Designing a minibinder against bacterial transketolase

The site on this bacterial transketolase asks a binder to cover two kinds of surface at once. One is largely nonpolar, made of methionine, cysteine, phenylalanine and small helical residues. Beside it lie polar and acidic groups, which give up water when buried and need suitable partners in return. All structures and binding effects described here come from computation, and none has been measured at the bench.

Target sequence: MSDLVSKQDVMKELFKYFEADEKMVLLAGDMGFAVLDDFFKIPNRAYNIGINEQATVSFVAGMCMCGLKPIIYSQIPFITMRAFEQLRYDVNEHNLNVKIIGVGANDYFAQLGRSHCMGEDDIKLISILENILILSPTKENVSKAVREMIEHNGPVYMRSL

Starting binder, 88 residues: MEGEVVIIKANGKEYKARVMREFKLKSGKEFVVVKFLPGSEASDEYAGLLTVFALDKDGEIVLVNPKELSQEDQQEIQEVRQEVREEN

The predicted pose of the binder on its target:
Amino acid sequence: MSDLVSKQDVMKELFKYFEADEKMVLLAGDMGFAVLDDFFKIPNRAYNIGINEQATVSFVAGMCMCGLKPIIYSQIPFITMRAFEQLRYDVNEHNLNVKIIGVGANDYFAQLGRSHCMGEDDIKLISILENILILSPTKENVSKAVREMIEHNGPVYMRSL
Amino acid sequence: MEGEVVIIKANGKEYKARVMREFKLKSGKEFVVVKFLPGSEASDEYAGLLTVFALDKDGEIVLVNPKELSQEDQQEIQEVRQEVREEN
């Protein structure tokens, strides 16, 4: 069984693109500040969305229309289950060019209780949405996977621990 | 502005949209929910999509700046957007 990559390794790779491309915008849930410190040092490029994943998906279309490249960073149950309606009707149906980094895969946050755990049910749920590319990178291929996510013209859901 | 068709200019493109709801938050900040309409190659891609934009002090439609929104502001916006979706 492959080792699913950590959120730290994903975001370290992603920051290389983020630093080089002024159009990239990070929309982060109320979490992960140590992982995201470098992102928040760049003015007006990273935003804390708190617990409002549903509202954030609603803003993403406007950002895409303005030529921005939104990236949502949030815990898997909150961005997949809680916001599923928005992912279905806004992201999937209109093939929005938004990238989603889901953290806490495979019960990684079991110590925080069932609300933070989906096992692999996030894959089943997102698989219903046929336009969303699902990536499950490992330590060995994280650089290639992040590049694939950024270069993909359409929505991507990348899983991480 | 509710019911009106407007042209939203973004990234060198023009998007035709209908204003579905104009609303003000408890904070006093003003927003619109728009539904994109067909009418150009750029606009056809998003036709039917409901999107939220802010209104600036001059009444111009501008991109929402999340830095300026409290969590309560964001929740109020989501509630209005959901009402519009359920009505249409």

In the starting model, the binder's strands and loops cover the target helix that carries Phe59, Met65 and Cys66. The binder's own helix runs past target Asn52 and Ala55 toward Glu85 and Asp90. Every edit is to the binder, and each variant is compared with the parent sequence, meaning the best design up to that point.

The first variant, Tyr46Leu, is predicted to be harmless. The loop tyrosine lies against target Met65 and Leu96, whereas leucine reaches only Met65. The extra reach of the ring seems to add little, and with nothing gained the parent sequence keeps tyrosine.

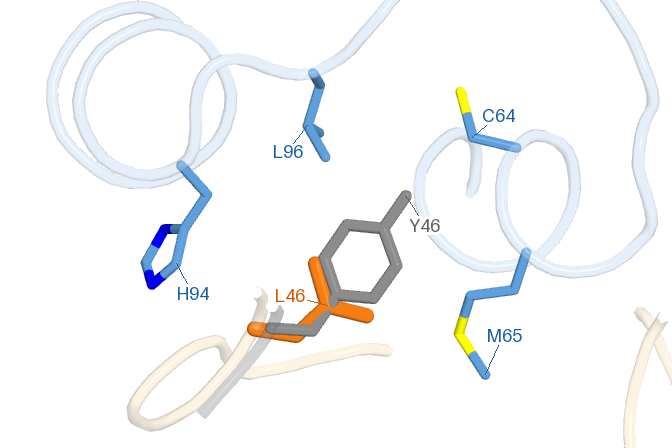
Tyr46Leu beside target Met65 and Leu96, with the old side chain in gray, the new one in orange and target residues in blue. In every panel, a dashed line is a polar contact in that particular model; the text follows the consensus of the predictions, so the two can differ.

With Gln82Ala, in the binder's helix, predicted affinity decreases. Glutamine hydrogen-bonds to target Glu85, while alanine makes no lasting contact. Binder Arg85 also loses its salt bridge to that glutamate, and new hydrogen bonds elsewhere do not compensate. The carboxylate probably needs its polar partners, so glutamine stays.

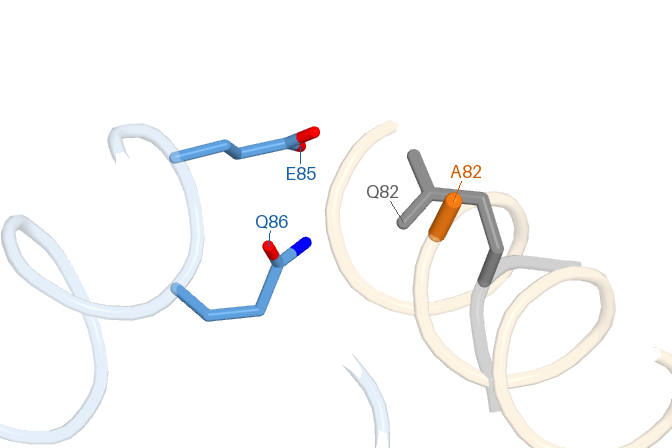
Gln82Ala with target Glu85 and Gln86.

The variant combining Leu63Ile and Gln75Tyr is predicted to bind more weakly. The loop leucine spans target Gly62, Met63 and Cys66, but isoleucine, which branches closer to the backbone, retains only Cys66. At helix position 75, both residues merely graze the target near Asn52. Lost packing is the likelier cause, although the edits are not separated, and neither is kept.

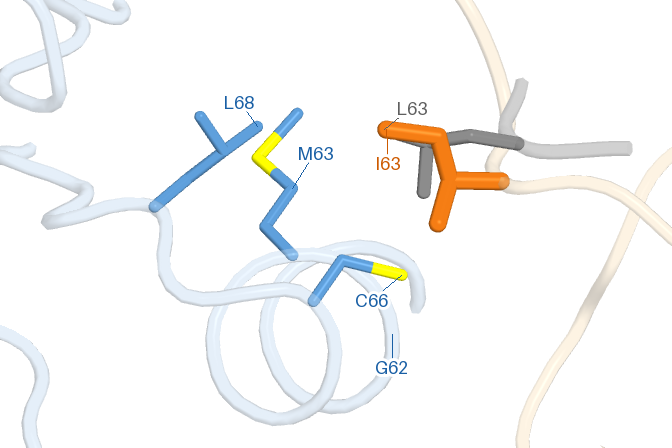
Leu63Ile with target Gly62, Met63 and Cys66.

Leu49Ile, on the binder's fourth strand, is predicted to be harmful. Leucine touches target Ala61, Asp90 and His94, and isoleucine holds on to His94 alone. In this setting, moving the branch appears to leave part of the surface uncovered. Leucine remains.

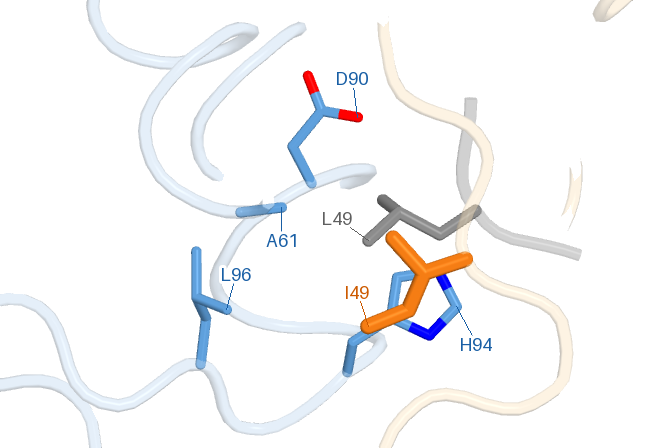
Leu49Ile with target Ala61, Asp90 and His94.

Ile77Val leaves predicted binding essentially unchanged. Either helix residue rests against target Phe59, which suggests that the additional carbon of isoleucine matters little. The parent sequence is not replaced.

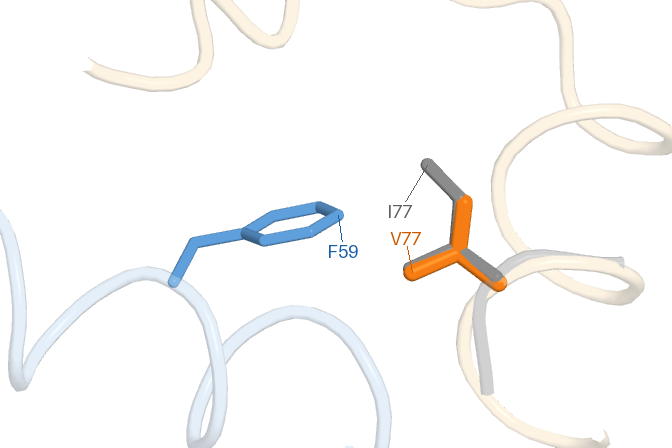
Ile77Val beside target Phe59.

When Gln74Asn and Arg81His are made together in the helix, predicted affinity increases. Asparagine keeps the contact with target Asn52 and adds Ala55. Histidine, like arginine, packs and hydrogen-bonds with target Ser58, though it gives up the salt bridge to Asp90. Elsewhere, binder Tyr15 and Thr51 gain hydrogen bonds to the target backbone, while binder Leu69 and Ile77 ease away from Phe59. The shorter side chains may let the binder settle differently, but neither can be credited alone. Both enter the parent sequence.

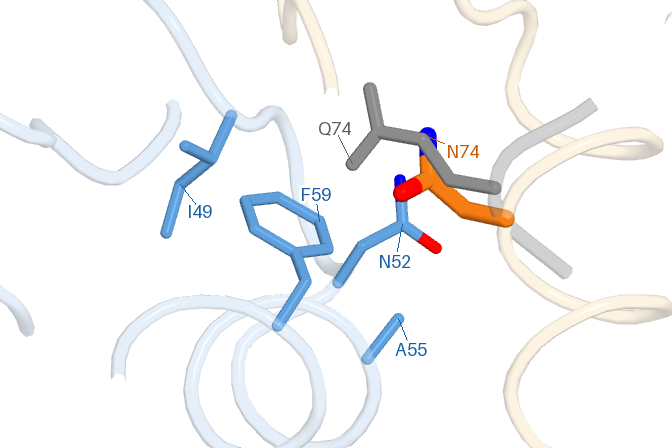
Gln74Asn with target Asn52, Ala55 and Phe59.

Predicted binding is weaker with Tyr15Phe and Gln71Ile. On the second strand, phenylalanine packs against target Met65 and Cys66 but lacks the hydroxyl that bonded to the Met65 backbone. In the helix, glutamine lay against target Ile51, whereas isoleucine only brushes Asn52. A main-chain hydrogen bond between binder Val52 and target Ser58 also disappears, although others form. Any of these losses could contribute, and both edits are dropped.

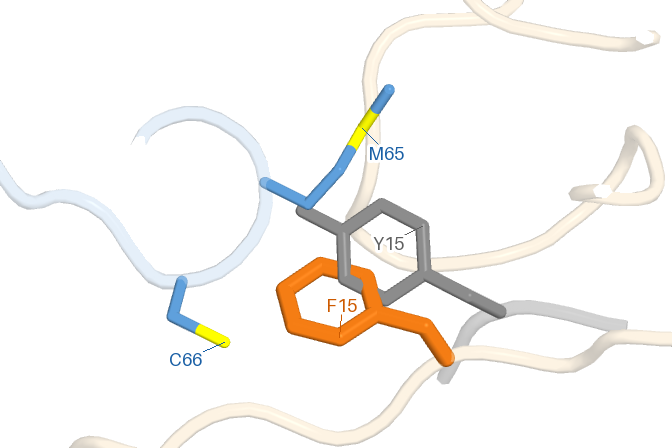
Tyr15Phe with target Met65 and Cys66.

Asn11Gln is predicted to be tolerated. The longer loop residue moves from target Cys66 and Gly67 to Leu68. Binder Tyr15 and Tyr46 gain contacts while the Val52 main-chain bond is lost, so the changes seem to balance. Asparagine is retained.

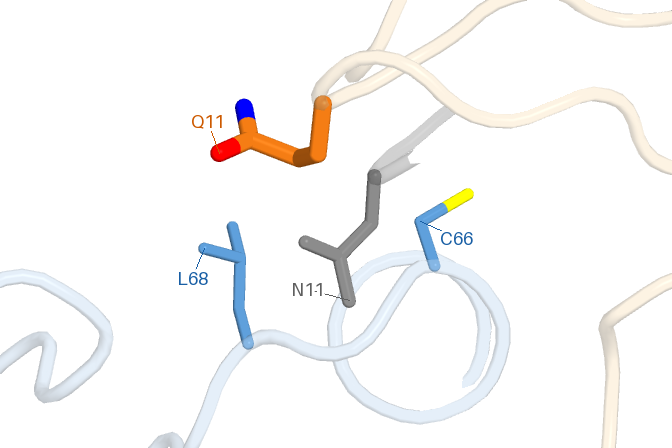
Asn11Gln near target Cys66 and Leu68, with the old binder overlaid on the new pose.

The pair Gln71Met and Arg85Leu is predicted to be severely damaging. Methionine touches target Ile51 just as glutamine does. At helix position 85, arginine forms salt bridges with target Glu85 and Asp90 and lies against Tyr89, while leucine keeps only the tyrosine contact. Removing the positive charge from this acidic patch is the most plausible cause, though the pair cannot prove it. Neither edit is adopted.

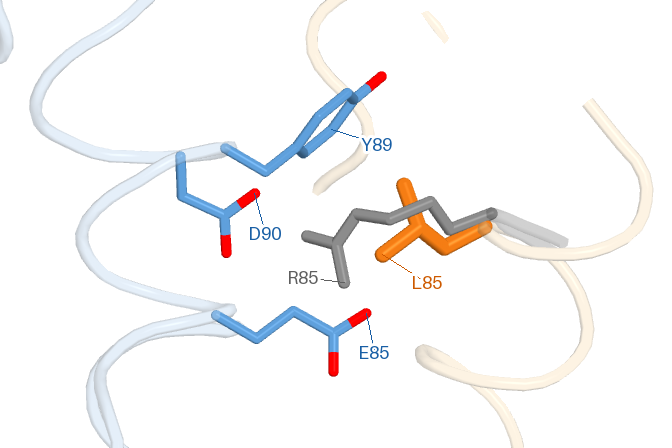
Arg85Leu with target Glu85, Tyr89 and Asp90.

Phe36Leu, on the third strand, is predicted to be helpful. Both residues pack against target Met65, and with leucine in place binder Phe53 reaches that methionine too, although the Tyr15 hydrogen bond is lost. A smaller nonpolar side chain may allow its neighbors to close around Met65. Leu36 is carried forward.

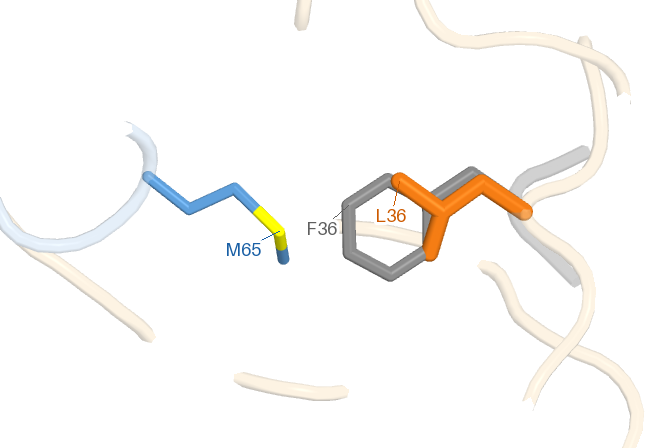
Phe36Leu beside target Met65.

With Asn74Ile and Arg85Leu, predicted affinity decreases sharply. Isoleucine stays on target Asn52 and exchanges Ala55 for Phe59. Leucine touches target Glu85 but cannot form either salt bridge, and binder Thr51 and Pro66 lose some packing. Arg85Leu is common to this variant and the earlier large drop, which strengthens the suspicion against it and leaves the worth of Ile74 unknown. Both edits are discarded.

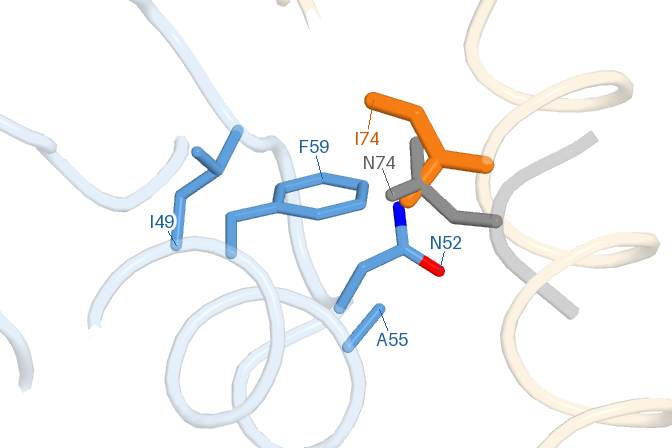
Asn74Ile with target Asn52, Ala55 and Phe59.

The single edit Arg85Phe is predicted to bind more weakly. The ring preserves the contact with target Tyr89, but the salt bridges go, as does the hydrogen bond from binder His81 to target Ser58. Because this variant isolates position 85, it is the clearest sign that nonpolar packing cannot stand in for the charge. Arginine stays.

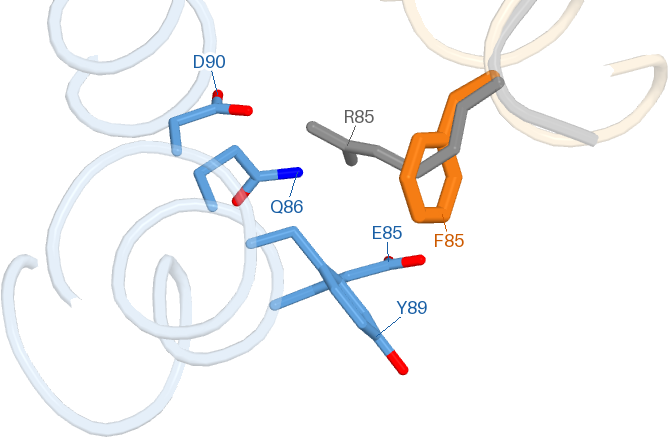
Arg85Phe with target Glu85, Tyr89 and Asp90.

For the loop edits Glu45Asn and Leu69Gln, predicted binding is much weaker. Position 45 goes from skimming target His94 to bonding with it through the backbone. Leu69 has only a faint contact with target Phe59, and glutamine has no persistent one. Binder Pro66 also leaves target Leu27 and Phe59, and binder Gln78 loses a hydrogen bond to target Gln54. The edited residues' own contacts do not explain so large a drop, though leucine may help hold its loop in shape. The parent sequence is unchanged.

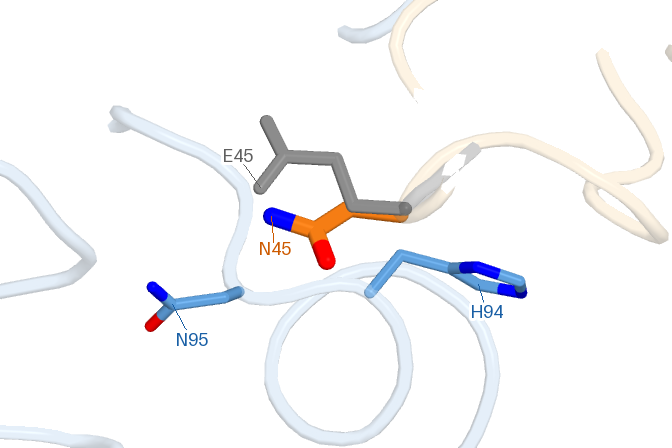
Glu45Asn with target His94 and Asn95.

Leu49Ile, now made in the parent sequence carrying Leu36, Asn74 and His81, is predicted to be harmless. Isoleucine again misses target Asp90, but this time it holds Ala61 as well as His94. That fuller packing may explain the milder result, and it suggests that an edit's cost depends on its surroundings. With no advantage shown, leucine is kept.

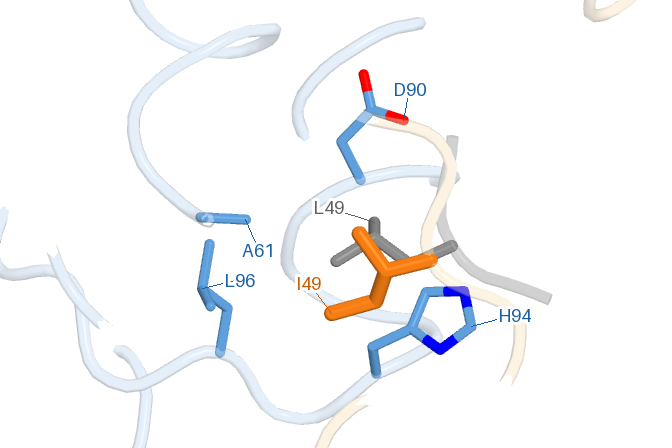
Leu49Ile with target Ala61, Asp90 and His94.

Phe53Trp together with Asn74Phe is predicted to be advantageous. On the fourth strand, tryptophan keeps target Gly62 and Met65 and extends to Cys66. Glycine has no side chain, so it leaves room for a broad ring. In the helix, phenylalanine keeps target Asn52 and Ala55 and adds Ile49 and Phe59. Wider nonpolar coverage probably outweighs the packing lost by binder Leu49, Pro66 and Gln71, although each edit's share is unknown. Both join the parent sequence.

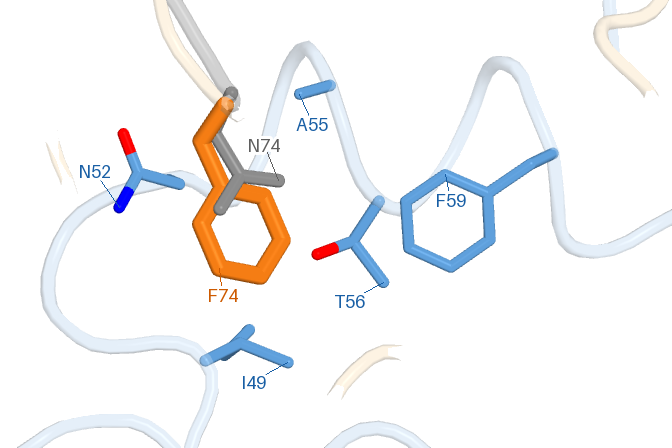
Asn74Phe with target Ile49, Asn52, Ala55 and Phe59.

The variant with Leu50Arg and Gln71Val is predicted to bind far more weakly. On the fourth strand, arginine hardly reaches target Ser58 and Asp90, much like leucine, so the new charge finds no salt bridge. Gln71 hydrogen-bonds to target Asn52 in this parent sequence, which valine cannot do. An unpaired charge, the lost bond or both may be responsible, and neither edit is kept.

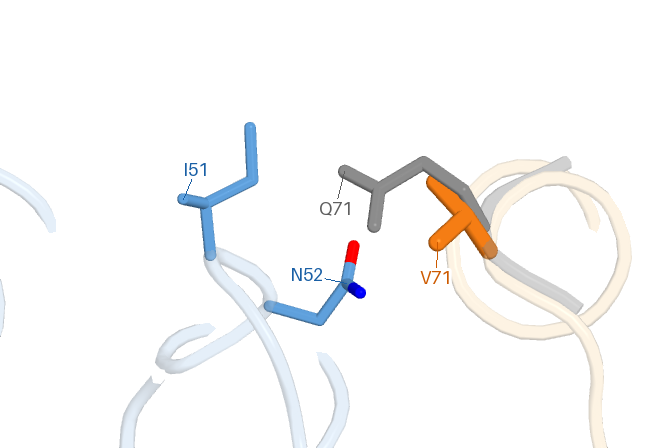
Gln71Val with target Ile51 and Asn52.

Leu36Arg is predicted to be very harmful. Leucine packs on target Met65, whereas arginine finds no stable partner. Binder Thr51 and Val52 also lose their hydrogen bonds to target Ser58. A long, charged side chain likely fits poorly in this nonpolar cluster and disturbs the neighboring strand. Leucine remains.

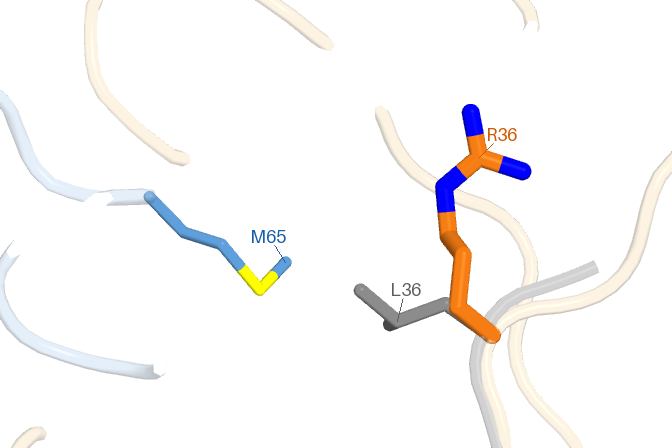
Leu36Arg beside target Met65.

With Trp53Phe and His81Ile, predicted affinity decreases. Phenylalanine still covers target Gly62 and Met65 but falls short of Cys66. Isoleucine scarcely meets target Ser58, against which histidine packs, and binder Val52 loses its hold on that serine as well. The result fits a preference for the larger ring at 53 and a polar residue at 81, without distinguishing the two. Both edits are set aside.

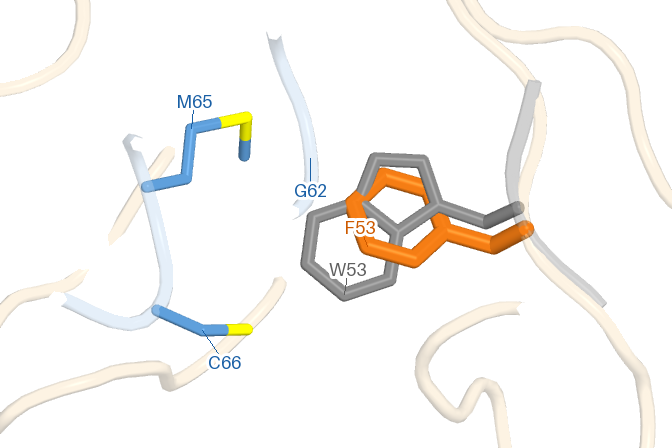
Trp53Phe with target Gly62, Met65 and Cys66.

The best design overall differs from the start by Phe36Leu, Phe53Trp, Gln74Phe and Arg81His. It is predicted to bind much more tightly than the starting binder, and its interface is modelled with confidence.

Final binder: MEGEVVIIKANGKEYKARVMREFKLKSGKEFVVVKLLPGSEASDEYAGLLTVWALDKDGEIVLVNPKELSQEDFQEIQEVHQEVREEN

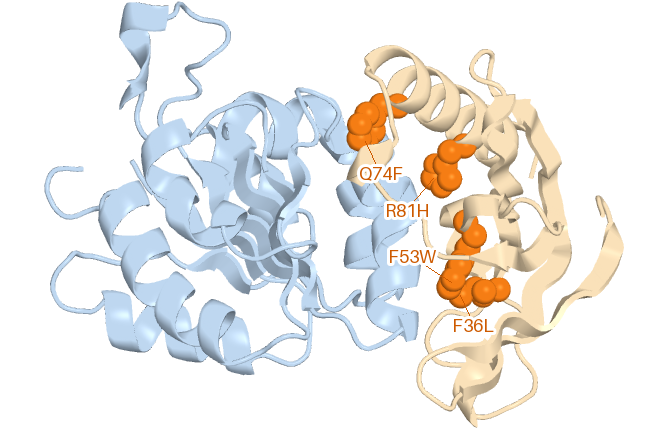
The final complex, with the target in pale blue, the binder in pale orange and side chains that differ from the start as orange spheres.

The predictions favor a binder that wraps target Gly62, Met65 and Cys66 in well-fitted nonpolar side chains: leucine at 36 and, on evidence from paired edits, tryptophan at 53 and leucine at 63. Phenylalanine at 74, also introduced in a pair, covers the surface around target Ala55 and Phe59. Leucine is the safer choice at 49, while positions 11, 46 and 77 accept the conservative edits tried.

On the polar side, the predictions favor binder Arg85 facing target Glu85 and Asp90, supported by a hydrogen-bond donor such as Gln82. Binder Thr51, Val52 and His81 meet target Ser58 in the best model, and binder Gln71 bonds to target Asn52. The changes to avoid are a charge at 36 and nonpolar replacements for Gln82 or Arg85. Nonpolar residues at 71 or 81, arginine at 50 and glutamine at 69 also call for caution, although each appears only alongside another edit.